The target was the UPF0178 protein Cphy_3042 from Eubacteriales.

Target sequence: MKIVVDADACPVKGIIERLAKEHQIEVIMFIDTSHELYSDYSKIITVSKAPDAVDFALLNQTSPNDIVVTQDYGVAAMALGKKAKALHPSGKIFTNDNINQMLFERHIAKEQRRHGKQNLHSKNNKKRTTGDDIHFESSLNELLKSISS

Starting minibinder sequence: QKFEYNEGLLLSVINDKGEIAVNLVQVLYLLKDDDDEIDEFEEKLDDWVNEAAEKGKKYITLDDIEKFVKKYKDLLTEDEYDRRLKRIEILKN

All structures and binding outcomes were predictions drawn from a modeled interface, not measurements.

In the first trial, Y5T+D46Y was a step backward in predicted binding from the starting design, which remained the parent. The binder's loop residue Y5 had lain against target N100, Q101 and F104 and hydrogen-bonded to the backbone of D97. In binder helix 2, D46 had formed a salt bridge with target R114, despite the nearby like charge of E111. The variant could not be placed reliably. Threonine probably lacked the reach of the ring, and tyrosine could not replace the charge, but the two effects were not separated.

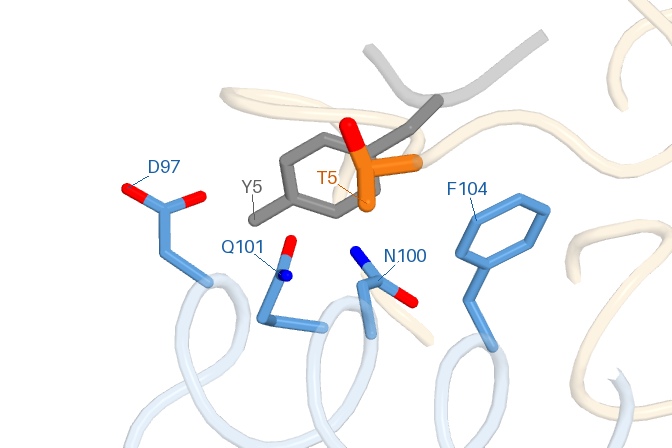
Binder edit Y5T is shown with target D97, N100, Q101 and F104, with the old side chain in gray, the new one in orange and the target's residues in blue. These views use one predicted model apiece and draw its polar contacts as dashes; the text counts only contacts that most of the models share.

With E7G on the binder, predicted affinity decreased relative to the parent. The loop glutamate had sat near target D97, so its removal might have been expected to relieve repulsion, yet no dependable binding mode emerged. The contacts did not explain the loss.

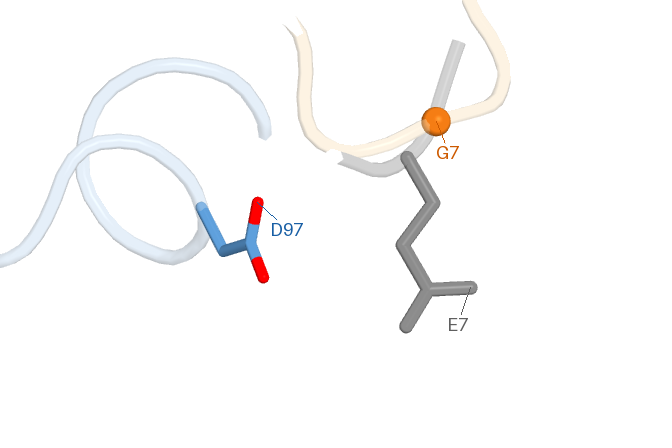
Binder edit E7G is shown beside target D97.

For L11S+I38E+N93Y, the model expected binding to fall sharply. Among these binder loop residues, L11 had nestled against target A77, L80, N96 and I99, I38 had rested on target K110, and N93 had only grazed target K82. The variant's placement was uncertain. Putting a small polar serine into a largely hydrophobic patch was a plausible cause, although the other edits may have contributed.

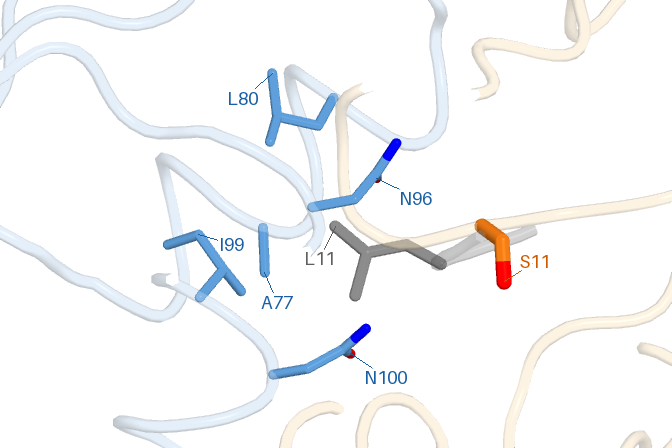
L11S is shown with target A77, L80, N96, I99 and N100, with the variant superimposed on the parent's pose.

Judged against the parent, I90Y conferred greatly diminished binding in the model. From binder helix 4, I90 had fitted among target F56, L59, M78 and K82. No reliable complex was obtained with tyrosine, whose long, hydroxyl-tipped ring was probably too large for a site that accommodated a compact aliphatic group.

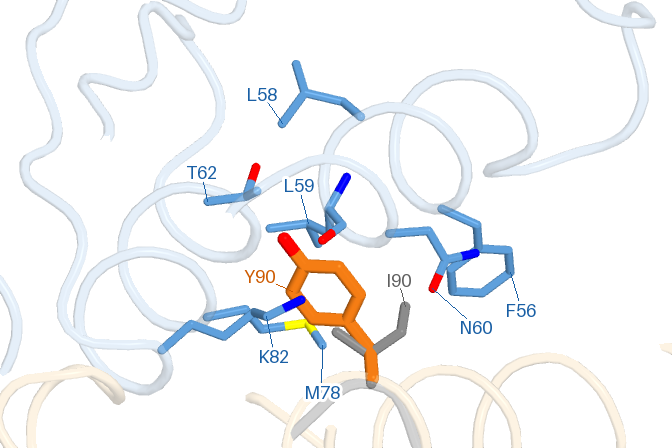
I90Y is shown with target F56, L58, L59, N60, T62, M78 and K82, with the variant superimposed on the parent's pose.

In terms of predicted binding, L10E+V25N was an improvement, and the variant became the parent. Where the binder's loop residue L10 had merely brushed target N96, E10 hydrogen-bonded to it and formed a salt bridge with target K83. In binder helix 1, V25 had leaned on target L103 and F104. N25 gave up the F104 contact, kept L103, and hydrogen-bonded to both the side chain and backbone of target N100. Both edits supplied partners for polar target groups, so neither could take sole credit.

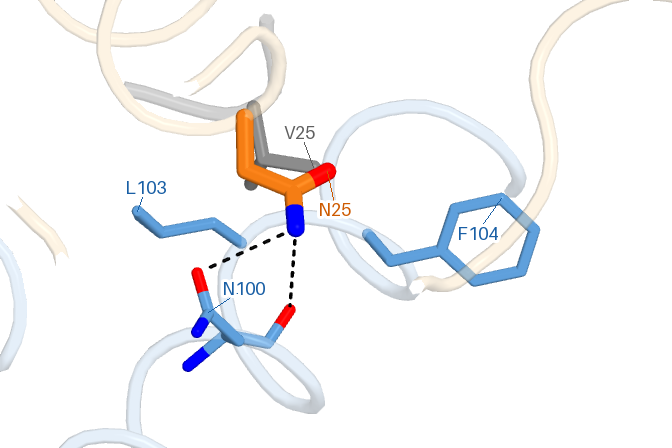
Binder edit V25N is shown with target N100, L103 and F104.

The variant E4I+L9I+S12A had much lower predicted affinity than the parent. Binder E4 had been marginal to target F104, while the backbone of binder L9 had bonded to target N100. S12, in the binder's first strand, had packed against target G81 and hydrogen-bonded to its backbone and to K83. The model found no trustworthy arrangement for the variant. Loss of the serine hydroxyl or strain from a β-branched residue in the loop could have been responsible.

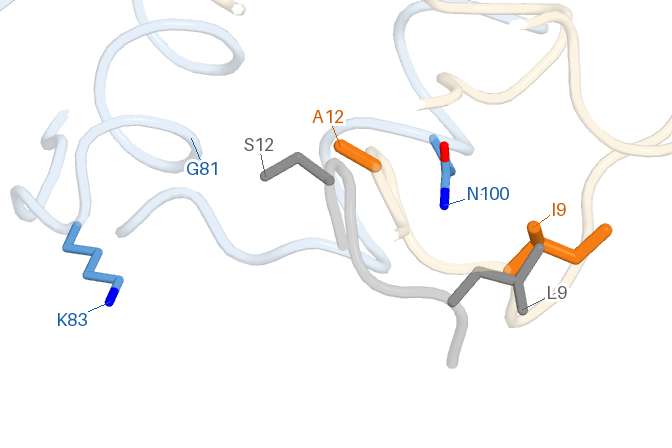
Binder edits S12A and L9I are shown with target G81, K83 and N100.

For N25Q, the model expected binding to hold, and the parent was retained. The longer amide lost the hydrogen bonds to target N100 but lay against N100, L103 and F104. Broader packing apparently compensated for the polar interactions.

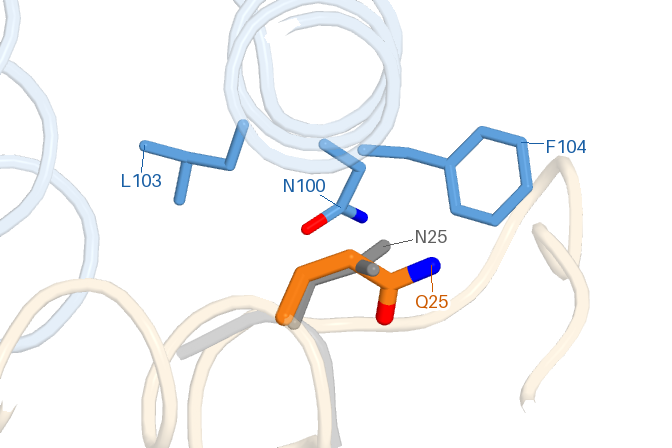
Binder edit N25Q is shown with target N100, L103 and F104.

Compared with the parent, I90W conferred far weaker predicted binding. The snug fit of isoleucine against target F56, L59, M78 and K82 gave way to a complex that could not be modeled with confidence. Together with the tyrosine result, this suggested that the site had little room for a large ring, even a hydrophobic one.

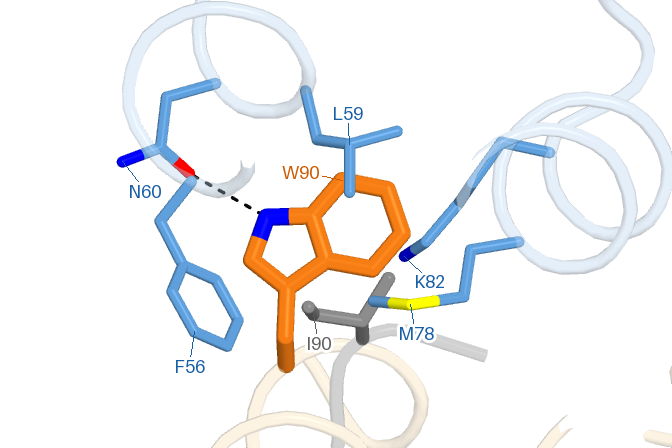
Binder edit I90W is shown with target F56, L59, N60, M78 and K82.

F3Q+Q26D was a large step backward in modeled binding. The binder's loop residue F3 had packed against target F104, and Q26 in binder helix 1 had hydrogen-bonded to the backbone of target A77. The variant had no well-defined position on the target. It lacked an aromatic partner for F104 and may have brought a charge against a nonpolar surface, either of which could have been costly.

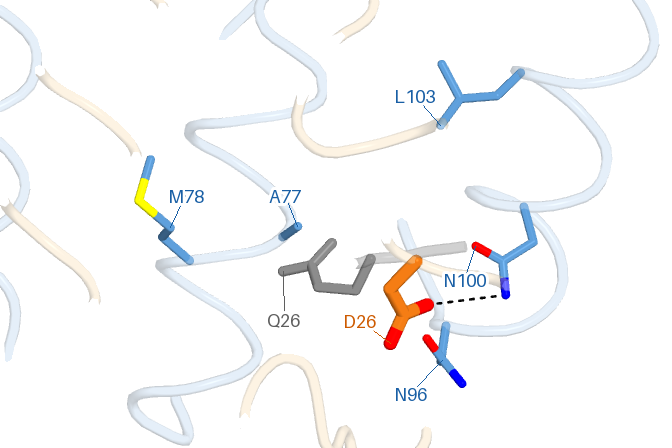
Binder edit Q26D is shown with target A77, M78, N96, N100 and L103.

With E4F+E7G+D33S in the binder's loops, predicted affinity increased, and all three edits were carried forward. F4, like the glutamate before it, only skimmed target F104, and S33 preserved a backbone hydrogen bond to target K110. G7 removed the like charge beside target D97 and lightly touched N96, D97 and N100. Elsewhere, binder Y5 and N25 lost their hydrogen bonds to the target backbone, and binder E10 lost its bond to target N96, so the contacts gave no clear account of the gain. Because E7G alone had been unfavorable in an earlier parent, any benefit from charge relief presumably depended on the surrounding sequence.

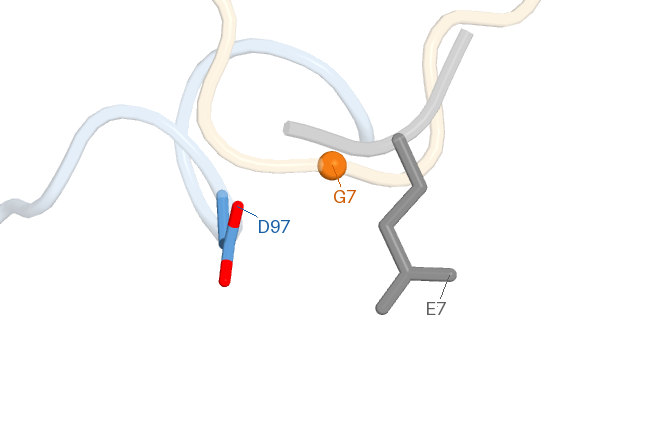
Binder edit E7G is shown next to target D97.

For G7R+D34E, binding was expected to fall. Although opposite in charge to target D97, the binder's R7 made only glancing contact with it. Binder D34 had formed a salt bridge with target R106, whereas E34 scarcely engaged R106 or R113. That bridge may have required the shorter reach of aspartate, though the arginine could also have contributed to the decline.

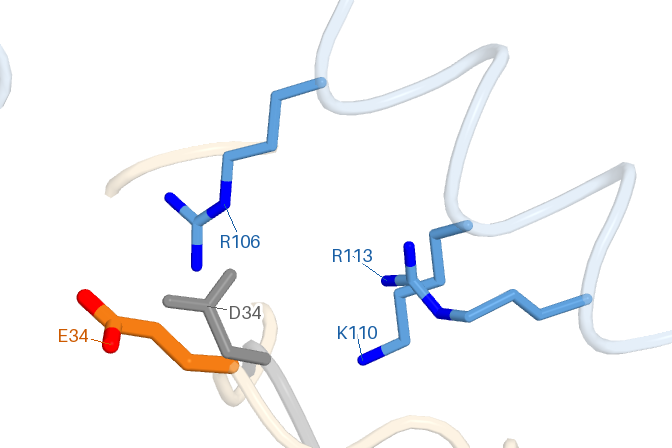
Binder edit D34E is shown with target R106, K110 and R113.

Judged against the parent, L9G conferred diminished predicted binding. The backbone hydrogen bond to target N100 disappeared, and the binder shifted. Its V22, N25 and Q26 gained packing, but E10 lost the salt bridge to target K83, and L11 drew away from target A77 and L80. Since leucine had bonded through its backbone, its side chain probably served to hold the loop in shape.

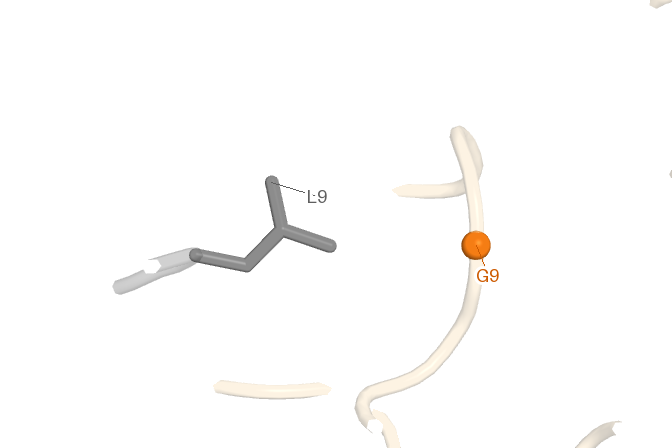
L9G is shown with the parent binder superimposed on the new pose and no target residue near enough to be drawn.

In terms of computed binding, D34W+D39W+R87I was a major setback. Each edit removed a salt bridge: those of binder loop residues D34 and D39 with target R106 and R114, respectively, and that of R87 in binder helix 4 with target D52. W34 spread across target R106, A109, K110 and R113, and W39 lay on target K110 and R114, while I87 kept target F56 but lost M78. The added packing seemed a poor substitute for charge pairing, although binder N25 also lost its hydrogen bond to target N100.

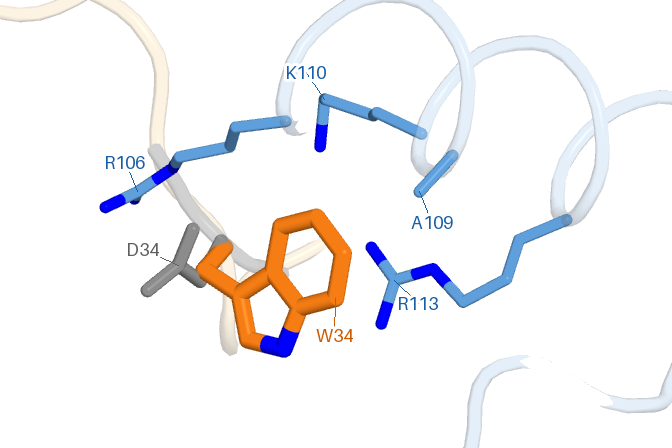
Binder edit D34W is shown with target R106, A109, K110 and R113.

When the binder carried K2L+L11S+Q26S, modeled affinity decreased steeply. Positions 2 and 26 lost contacts that had already been faint. S11 retained target L80 but not A77 or I99, and binder Y5, L9 and N23 all lost interactions with target N100. This second large decline involving L11S was consistent with leucine anchoring the loop, though that edit was never tested alone.

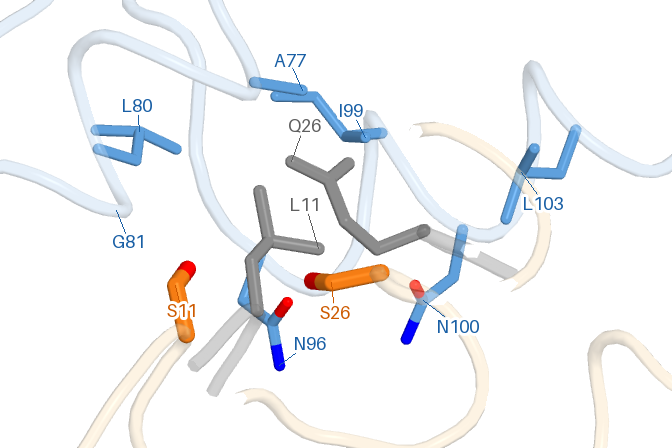
Binder edits L11S and Q26S are shown with target A77, L80, G81, N96, I99, N100 and L103.

For F4K+L9G+R87Y, the model expected binding to fall far below that of the parent. Neither K4 nor G9 kept a stable contact with the target. Binder Y87 still lay against target F56 and M78 but could not reproduce the arginine's salt bridge to D52. As with L9G alone, the binder shifted and its E10 lost the bridge to target K83, and the other edits may have deepened the loss.

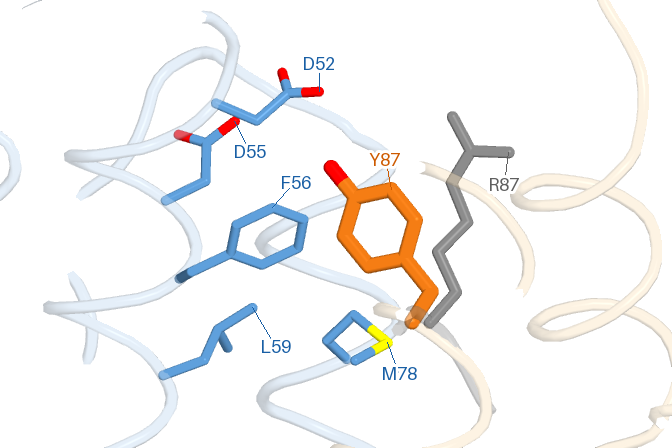
Binder edit R87Y is shown with target D52, D55, F56, L59 and M78.

Relative to the parent, L9S conferred weaker predicted binding. The residue's backbone hydrogen bond moved from target N100 to N96. Some packing was gained nearby, but binder Y5, D34 and I90 lost interactions with target N100, R106 and K82, respectively. Like glycine, serine seemed unable to keep the loop seated as leucine had.

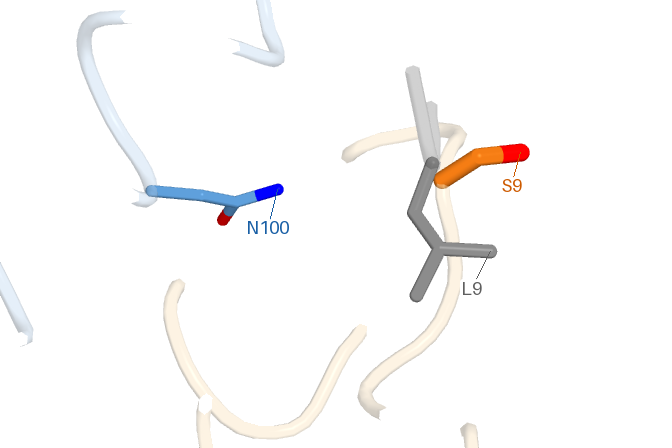
Binder edit L9S is shown beside target N100.

In terms of predicted binding, Q26L was a large improvement over the parent and was kept. Glutamine had made only slight contact with target A77, M78 and L103, and leucine likewise just grazed A77 and L103, so direct contacts did not explain the size of the gain. Elsewhere, binder L30 settled against target M78, binder E10 regained its hydrogen bond to target N96, and binder L11 exchanged packing on target A77 for N96. A nonpolar residue may have suited this hydrophobic neighborhood and let the surrounding side chains fit better, in keeping with the poor results of the variants containing Q26D or Q26S.

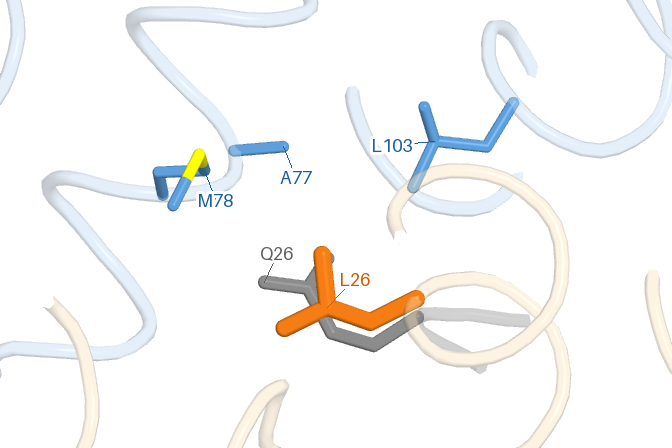
Binder edit Q26L is shown with target A77, M78 and L103.

The best design overall carried E4F+E7G+L10E+V25N+Q26L+D33S. It ranked far above the start in predicted binding, and its interface was modeled with confidence.

Final sequence: QKFFYNGGLELSVINDKGEIAVNLNLVLYLLKSDDDEIDEFEEKLDDWVNEAAEKGKKYITLDDIEKFVKKYKDLLTEDEYDRRLKRIEILKN

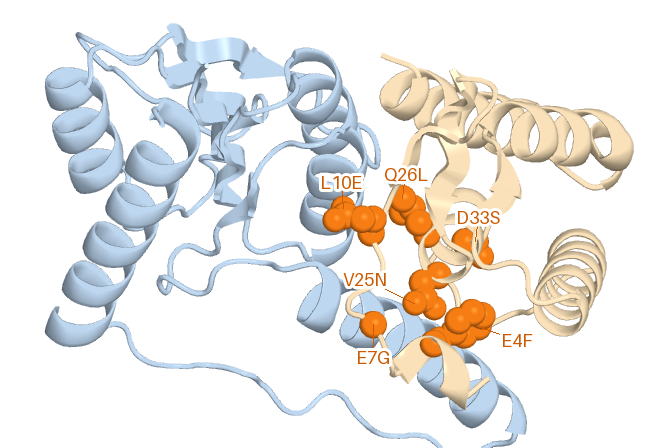
The whole final complex is shown with the target in pale blue, the binder in pale orange and the side chains that differ from the start as orange spheres.

Taken together, the predictions favored aliphatic binder residues along the target's hydrophobic surface: leucine at 26 near target A77 and L103, isoleucine at 90 against target F56, L59 and M78, and, on evidence from combined edits, leucine at 11 against target L80 and I99. Leucine was also preferred at 9, probably for loop shape. In the best design, binder F4 and Y5 covered target F104, while binder Y29, L30 and L91, which were never varied, lay against target M78.

Around this core, the favored designs matched the target's polar groups. They had serine at 12 for target G81 and K83, either asparagine or glutamine at 25 beside target N100, and the charged residues E10, D34 and R87 opposite target K83, R106 and D52, respectively. The predictions most directly disfavored large aromatic rings at binder position 90 and glycine or serine at 9. Less directly, they argued against small polar residues at 11 or 26 and against trading salt bridges for hydrophobic bulk.